# Side-chain swaps in a nanobody against a PID domain-containing protein

The target is a PID domain-containing protein from Strongyloidea.

Target sequence: MDFTFSTCYLGDTKVRFFERFDSHNNVTHESYRSNEENVVDQIENAQIDGILPVEANELQKVNVRVSKHGVWISRNVDSTTVDRIPLVNIVFSLAYDDGFNKYNVAMVVKARQYEPEYKCHVFQCNSLREADEFLRKIDHLFDSVVDTIERREAEECEWVDV

Starting nanobody, numbered sequentially along the chain: QWQLVESGGGLVQAGGSLRLSCTASGFRVSKNNMAWYRQTAGNEREWVAFIFIMGLTEYAKSVKGRFTISRDNAKNTVYLQMNSLKPEDTAVYYCATSEGLTFDPDYLHWGQGTPVTVSS

Backbone model:
Amino acid sequence: MDFTFSTCYLGDTKVRFFERFDSHNNVTHESYRSNEENVVDQIENAQIDGILPVEANELQKVNVRVSKHGVWISRNVDSTTVDRIPLVNIVFSLAYDDGFNKYNVAMVVKARQYEPEYKCHVFQCNSLREADEFLRKIDHLFDSVVDTIERREAEECEWVDV
Amino acid sequence: QWQLVESGGGLVQAGGSLRLSCTASGFRVSKNNMAWYRQTAGNEREWVAFIFIMGLTEYAKSVKGRFTISRDNAKNTVYLQMNSLKPEDTAVYYCATSEGLTFDPDYLHWGQGTPVTVSS
């Protein structure tokens, strides 16, 4: 089941997702921070460093298609593909307030199977409701795919008995 | 309502193996990110292994290549196969999960833990 919507895309940046959990030595900050807080900190540092923009312009409008195969990002102006993200690679998603009346969605993906770094795609939404709807569509998709996989595995088990 | 029960811990010689189990109730292990943590006395819990909803796995550097996380969705159970055990692996082992697609250590559901002792 597919759905498509329009949003703004700030880009992607590398993130270290499990750094806080690797060892006690990685707890060098004032307190333990959640994975969500660590991801947001790294996005904001990338914005300070000029790697990601803080605000999208008209050329950063994208169409996002969400399906059982994953998330497909294409530019609104000419439909060129920005990225295709397999569902199996999506590990974490969150929404956060950027402090400037925008609501961002961060989608953390495993970029390469054998590398320690993750990639974070950042979308800029115009409202909390829009950001929450984005996340709910992804959650629904995961639930649907998992139900399908479990149903198929149960049927295969019955087949073997025959 | 969400409960996690670990089992399979015990005493084992260095170089030996153990398989830990974590049986869930109130939710499906297939629909949640699942993790193993461990804790030595006087220290905070440290992450050991992670299995994501779609099956990708990750391991702490200290256990990679020796430990394997897996799940059996029909039994609603997550396993930690621990091989080539070292005395440094001595700890209480906990399984954990969070509600939804996020994984915030401050809002995890924890089991009661299962102690593992690895003697020299």
């Amino acid at each position: 089941m597919d759905f498509t919507f329009s949003t703004c895309y700030l880009g992607d940046t590398k993130v270290r997702f499990f750094e806080r959990f690797d060892s006690h030595n990685n707890v060098t900050h004032e307190s333990y921070r959640s994975n969500e807080e660590n991801v947001v900190d790294q996005i904001e540092n990338a914005q300070i460093d000029g790697i990601l923009p803080v605000e999208a312009n008209e050329l950063q409008k994208v169409n996002v298609r969400v399906s059982k195969h994953g998330v497909w990002i294409s530019r609104n102006v000419d439909s060129t593909t920005v990225d295709r993200i397999p569902l199996v690679n999506i590990v974490f998603s969150l929404a956060y307030d950027d402090g400037f009346n925008k609501y961002n969605v961060a989608m953390v993906v495993k970029a390469r199977q054998y590398e320690p770094e993750y990639k974070c795609h950042v979308f800029q939404c115009n409202s909390l409701r829009e950001a929450d709807e984005f996340l709910r569509k992804i959650d629904h998709l995961f639930d649907s795919v998992v139900d399908t996989i479990e149903r198929r595995e149960a049927e295969e088990c019955e087949w073997v008995d025959v | 309502q969400w409960q996690l029960v670990e089992s399979g811990g015990g005493l084992v010689q260095a170089g030996g193996s153990l398989r830990l189990s974590c049986t869930a109730s109130g939710f499906r292990v297939s629909k949640n990110n699942m993790a193993w943590y461990r804790q030595t006395a006087g220290n905070e819990r440290e992450w050991v292994a992670f299995i994501f909803i779609m099956g990708l796995t990750e391991y702490a550097k200290s256990v990679k290549g020796r430990f394997t996380i897996s799940r059996d969705n029909a039994k609603n159970t997550v396993y930690l196969q621990m091989n080539s055990l070292k005395p440094e692996d001595t700890a209480v082992y906990y399984c954990a999960t969070s509600e939804g697609l996020t994984f915030d250590p401050d809002y995890l559901h924890w089991g009661q833990g299962t102690p593992v002792t690895v003697s020299s």

All structures and binding effects here are computed predictions, not experimental measurements.

## Phe52 to Leu

In the starting binder, Phe52 of CDR2 rests against the target's Phe17, Phe18 and Val91. Swapping it for Leu leaves the predicted grip about as it was, so the start remains the running best.

Leu keeps only Val91 of those partners, but the pose shifts and contacts change elsewhere, including a new hydrogen bond from binder Thr102 to target Glu36. These adjustments may offset the missing ring.

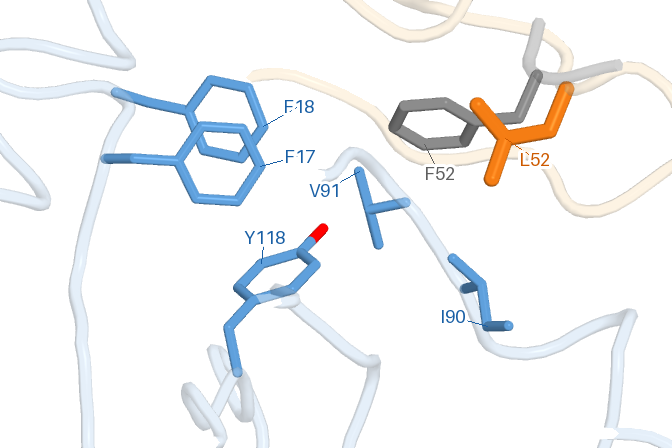
Phe52 to Leu, with the old side chain gray, the new one orange, and target residues including Phe17, Phe18 and Val91 blue. These views use one predicted model apiece and draw its polar contacts as dashes; the text counts only contacts that most of the models share.

## Phe52 to Tyr

This design adds a hydroxyl to the same ring, beside target Phe17, Phe18 and Val91. Modeling suggests that the swap loosens binding relative to the running best.

The variant cannot be placed reliably, so its contacts are unknown. The hydroxyl may be hard to accommodate among nonpolar neighbors.

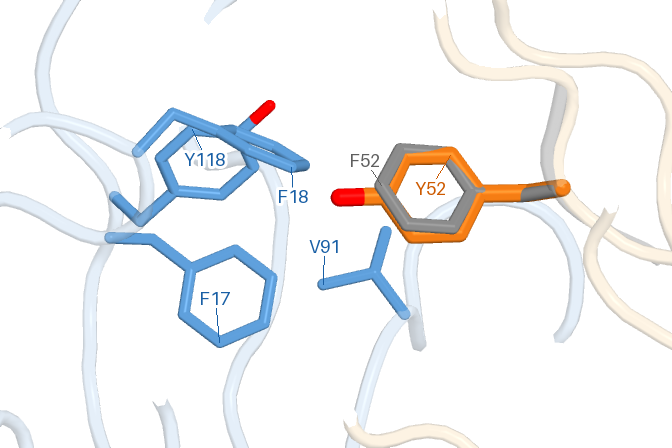
Phe52 to Tyr, laid onto the earlier pose beside target Phe17, Phe18, Val91 and Tyr118.

## Leu56 to Lys

Binder Leu56, also in CDR2, lies against target Lys110. According to the prediction, the Lys variant binds far worse than the running best.

No dependable pose emerges. A likely reason is that the swap replaces nonpolar packing with two positive charges side by side.

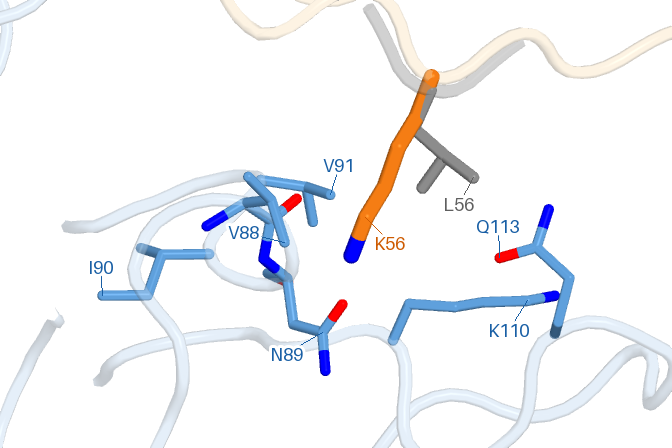
Leu56 to Lys, overlaid on the earlier pose near target Lys110 and Gln113.

## Leu101 to Phe

In the binder's CDR3, Leu101 touches Ile138 and Phe142 on a target helix. With Phe here, predicted affinity sinks below the running best.

The binding geometry is uncertain, but the rigid ring may be too bulky for the space Leu fills.

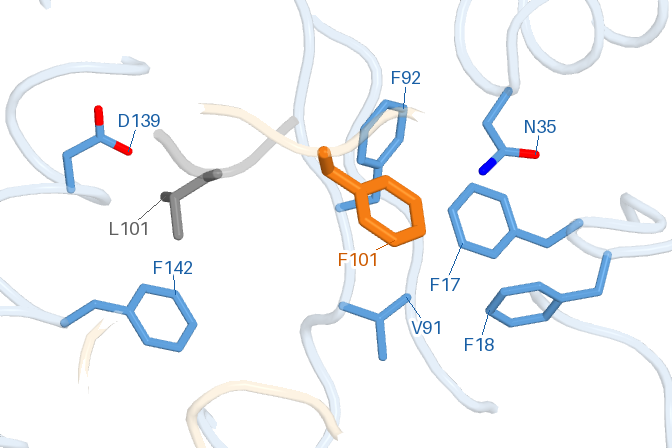
Leu101 to Phe, laid onto the earlier pose near target Val91, Phe92 and Phe142.

## Ser30 to Phe

Ser30 in the binder's CDR1 hydrogen-bonds to target Glu150. Changing it to Phe sends computed binding down against the running best.

The model settles on no clear arrangement. Phe cannot make that hydrogen bond, and its bulk may crowd the target helix.

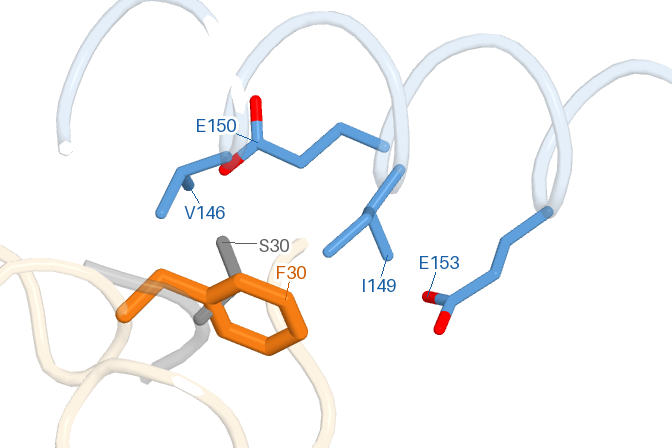
Ser30 to Phe, with target Val146, Ile149 and Glu150.

## Met54 to Ala

Binder Met54 reaches from CDR2 to target Val88 and Phe142. Built into the running best, Met54 to Ala is predicted to loosen binding greatly.

There is no trustworthy pose to inspect. A lone methyl probably leaves a gap where the long Met side chain bridges two hydrophobic residues.

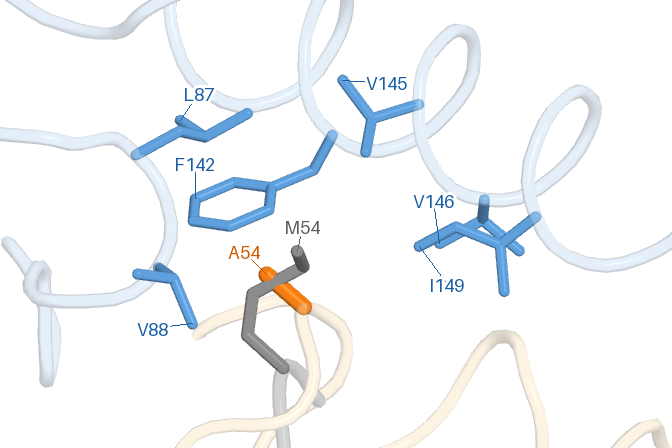
Met54 to Ala, with target Val88, Phe142 and their neighbors.

## Phe50 to Val

Phe50 in the binder's CDR2 leans on target Phe18. Replacing it with Val tightens the predicted grip by a large margin, and this design becomes the running best.

Val still touches Phe18, and the pose shifts. In the binder's CDR3, Leu101 now meets target Phe92, Thr102 hydrogen-bonds to target Glu36, and Phe103 reaches target Phe18, while Glu58 in CDR2 loses touch with that ring. The smaller side chain seems to let the nanobody seat itself better.

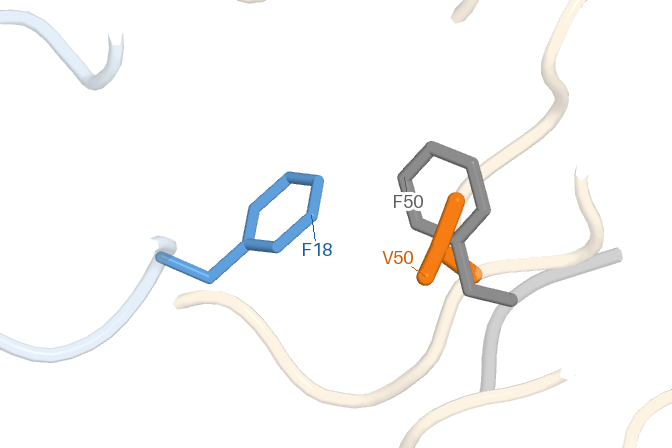
Phe50 to Val, beside target Phe18.

## Phe52 to Lys

With Val50 carried forward, binder Phe52 still sits against target Phe17, Phe18 and Val91. The model suggests that Lys here loosens binding sharply versus the running best.

Its contacts cannot be assigned with confidence. Burying a charge in this hydrophobic patch is probably costly.

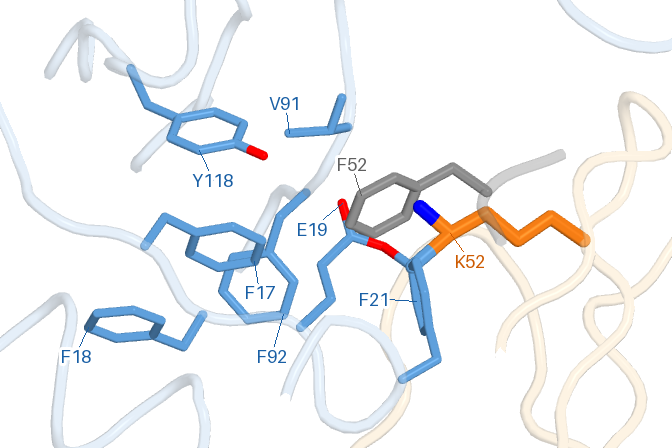
Phe52 to Lys, with target Phe17, Phe18, Val91 and Tyr118.

## Ser30 to Gly

This swap removes the binder hydroxyl that bonds to target Glu150. By the prediction, the Gly variant binds about as well as the running best, and Ser stays.

Gly only grazes target Val146 and Glu150. The hydrogen bond therefore looks dispensable, which points to bulk as the likelier problem with Phe at this position.

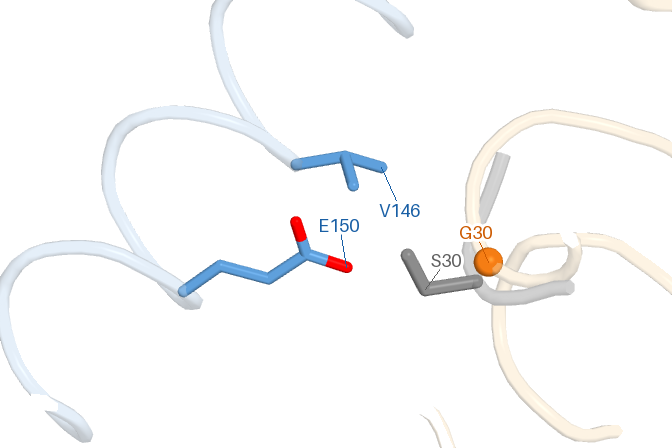
Ser30 to Gly, beside target Val146 and Glu150.

## Glu58 to Asp

Binder Glu58 in CDR2 forms a salt bridge with target Lys110, and both touches and hydrogen-bonds to target Tyr118. The Asp variant's expected affinity rises above the running best, so Asp58 joins Val50.

The shorter acid keeps the hydrogen bond but gives up the salt bridge. Binder Phe52 trades target Phe17 for Tyr118, and binder Phe103 loses a backbone hydrogen bond to target Glu36. These contacts do not readily explain the gain.

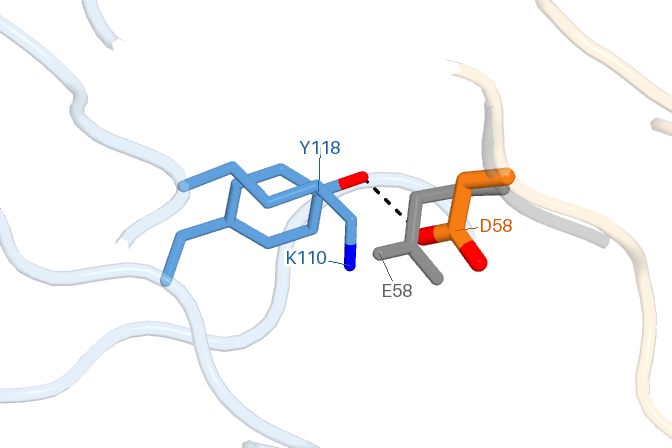
Glu58 to Asp, with target Lys110 and Tyr118.

## Phe103 to Leu

In CDR3, binder Phe103 contacts target Phe18 and Phe92, while its backbone hydrogen-bonds to target Asn35. With Leu in its place, computed binding is essentially flat, and the running best keeps Phe.

Leu reaches both target rings and Phe17 as well, suggesting that an aliphatic side chain can do the same job.

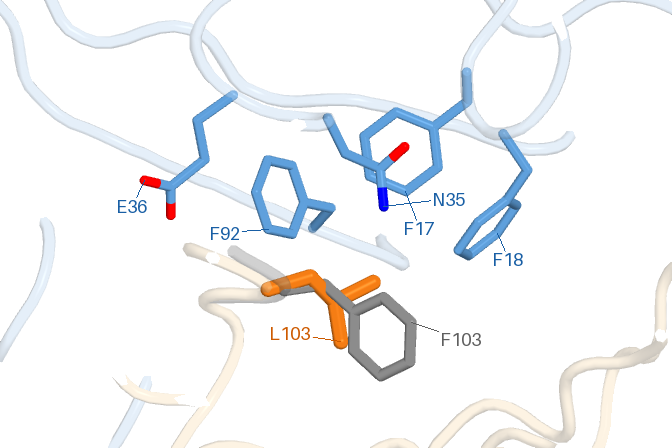
Phe103 to Leu, among target Phe17, Phe18, Asn35 and Phe92.

## Ser98 to Tyr

Binder Ser98 in CDR3 has no lasting contact with the target. Introduced into the running best, Tyr roughly preserves predicted binding and is not carried forward.

The new ring meets target Phe18, and binder Phe103 picks up target Phe17 and Glu36. Added contacts need not improve a design; here the cost of fitting a large side chain may cancel them.

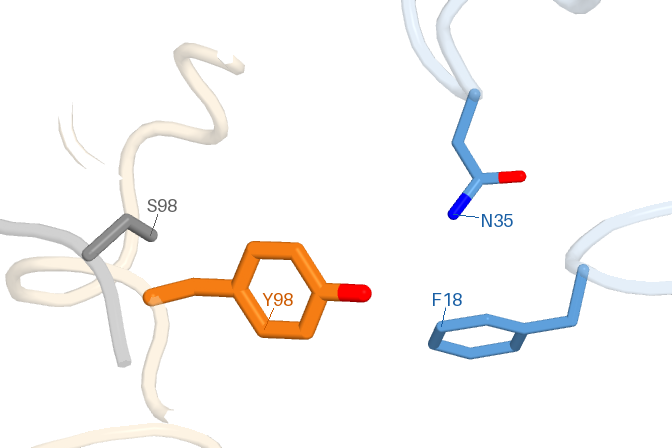
Ser98 to Tyr, near target Phe18 and Asn35.

## Phe52 to His

Binder Phe52 now lies against target Phe18, Val91 and Tyr118. Altering it to His loosens the modeled grip severely.

No reliable complex results. His is aromatic but much more polar than Phe, so a ring alone appears insufficient.

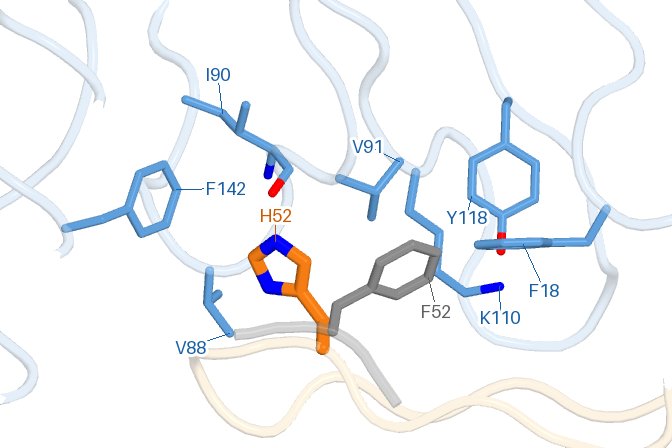
Phe52 to His, with target Phe18, Val91 and Tyr118.

## Val50 to Tyr

Binder Val50 touches target Phe18. The modeled complex suggests that Tyr at this position loosens binding versus the running best.

Tyr merely brushes target Asn35 and Phe92. Binder Trp47 and Phe52 both lose target Phe18, and binder Lys61 loses its hydrogen bond to the backbone of target Asn25. As with Phe50, a large ring seems to hinder the fit around Phe18.

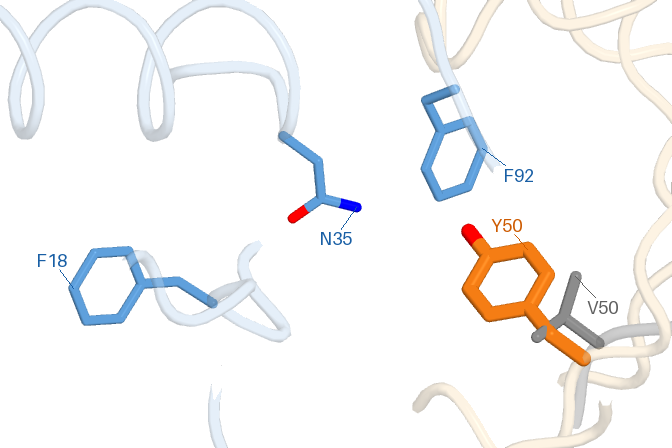
Val50 to Tyr, with target Phe18, Asn35 and Phe92.

## Phe52 to Asn

Here a small amide replaces the binder ring that contacts target Phe18, Val91 and Tyr118. The Asn variant is predicted to bind far worse than the running best.

Its placement is unresolved. Since the similarly sized Leu is tolerated in the starting design, polarity is a likelier cause than size.

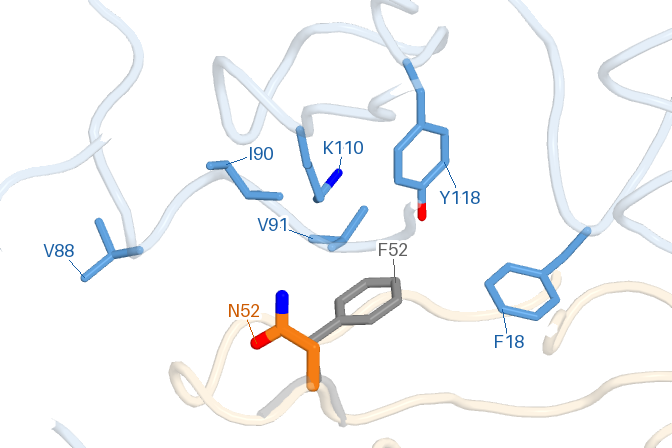
Phe52 to Asn, overlaid on the earlier pose near target Phe18, Val91 and Tyr118.

## Leu101 to Ile

Binder Leu101 touches target Phe142 and shares a backbone-to-backbone hydrogen bond with target Ser93. The Ile variant's predicted affinity stays about level with the running best, so Leu remains.

Ile nestles against target Val91, Phe92 and Phe142. This site apparently accepts different branching more easily than the extra bulk of Phe.

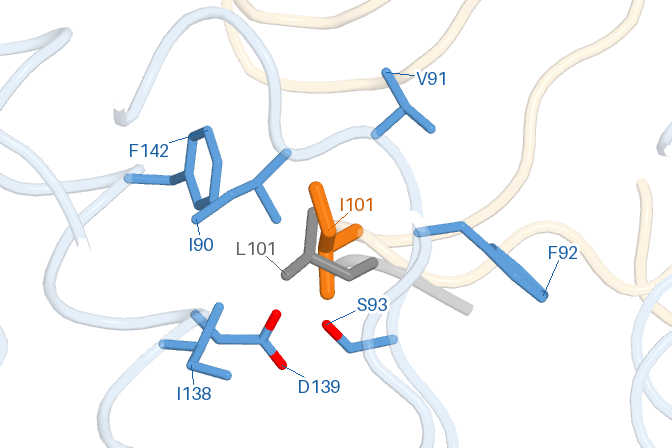
Leu101 to Ile, with target Val91, Phe92, Ser93 and Phe142.

## Leu108 to Ala

Binder Leu108, late in CDR3, makes no persistent target contact. Trimming it to Ala sends computed binding up, and the swap enters the running best.

Ala has no stable target partner either. Elsewhere, binder Phe52 regains target Phe17 and binder Leu101 gains target Val91, while binder Phe103 loses target Phe92. The effect is probably indirect, perhaps through the way the loop settles.

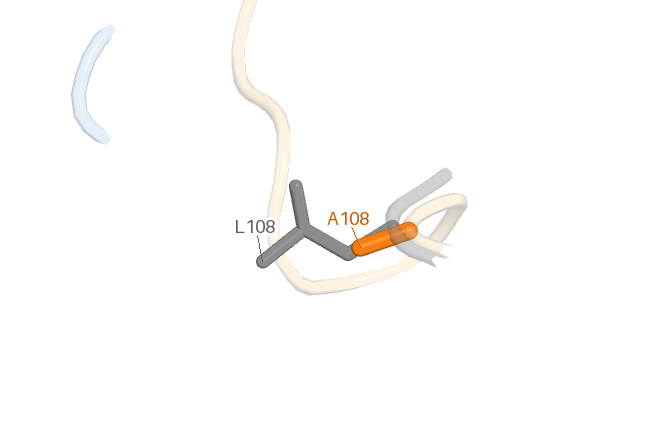
Leu108 to Ala, with no target residue close enough to draw.

## Asn33 to Asp

Asn33 in the binder's CDR1 hydrogen-bonds to the backbone of target Val91. Engineered into the running best, Asp is predicted to loosen binding drastically.

The model finds no convincing pose. Asn likely donates its hydrogen bond to a backbone carbonyl, which negatively charged Asp cannot do despite its similar shape.

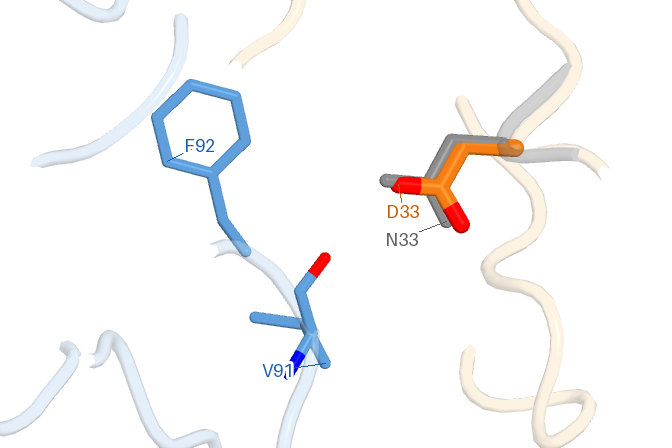
Asn33 to Asp, laid onto the earlier pose beside target Val91 and Phe92.

## What this target wants from a binder

The best design overall combines Phe50 to Val, Glu58 to Asp and Leu108 to Ala. Its interface is modeled with confidence, and its predicted binding is far better than the start's.

Its sequence is: QWQLVESGGGLVQAGGSLRLSCTASGFRVSKNNMAWYRQTAGNEREWVAVIFIMGLTDYAKSVKGRFTISRDNAKNTVYLQMNSLKPEDTAVYYCATSEGLTFDPDYAHWGQGTPVTVSS

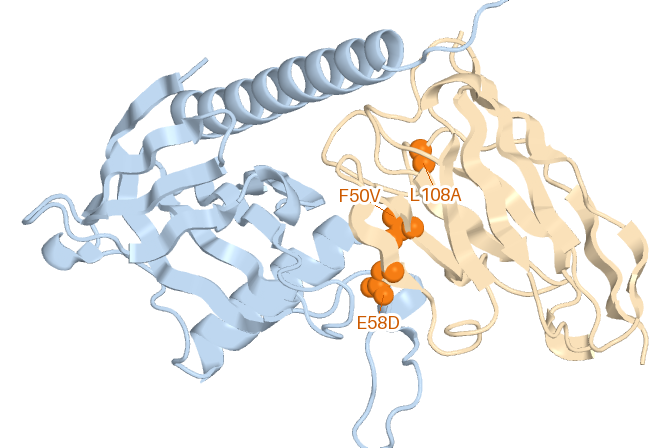
The whole final complex, with the target pale blue, the binder pale orange, and the side chains that differ from the start as orange spheres.

The predictions favor a hydrophobic center. Binder position 52 needs a nonpolar side chain such as Phe against target Phe17, Phe18, Val91 and Tyr118, while position 50 does best with compact Val. Long Met54 spans target Val88 and Phe142, and uncharged Leu56 suits target Lys110. In CDR3, Leu or Ile serves at 101, and Phe or Leu at 103.

Around that center, they favor binder Asn33 bonding to the target backbone, short Asp58 bonding to target Tyr118, and small Ala at binder position 108. The binder changes to avoid are polar or charged residues at 52, large rings at 30, 50 or 101, truncation at 54, a positive charge at 56 and a negative charge at 33.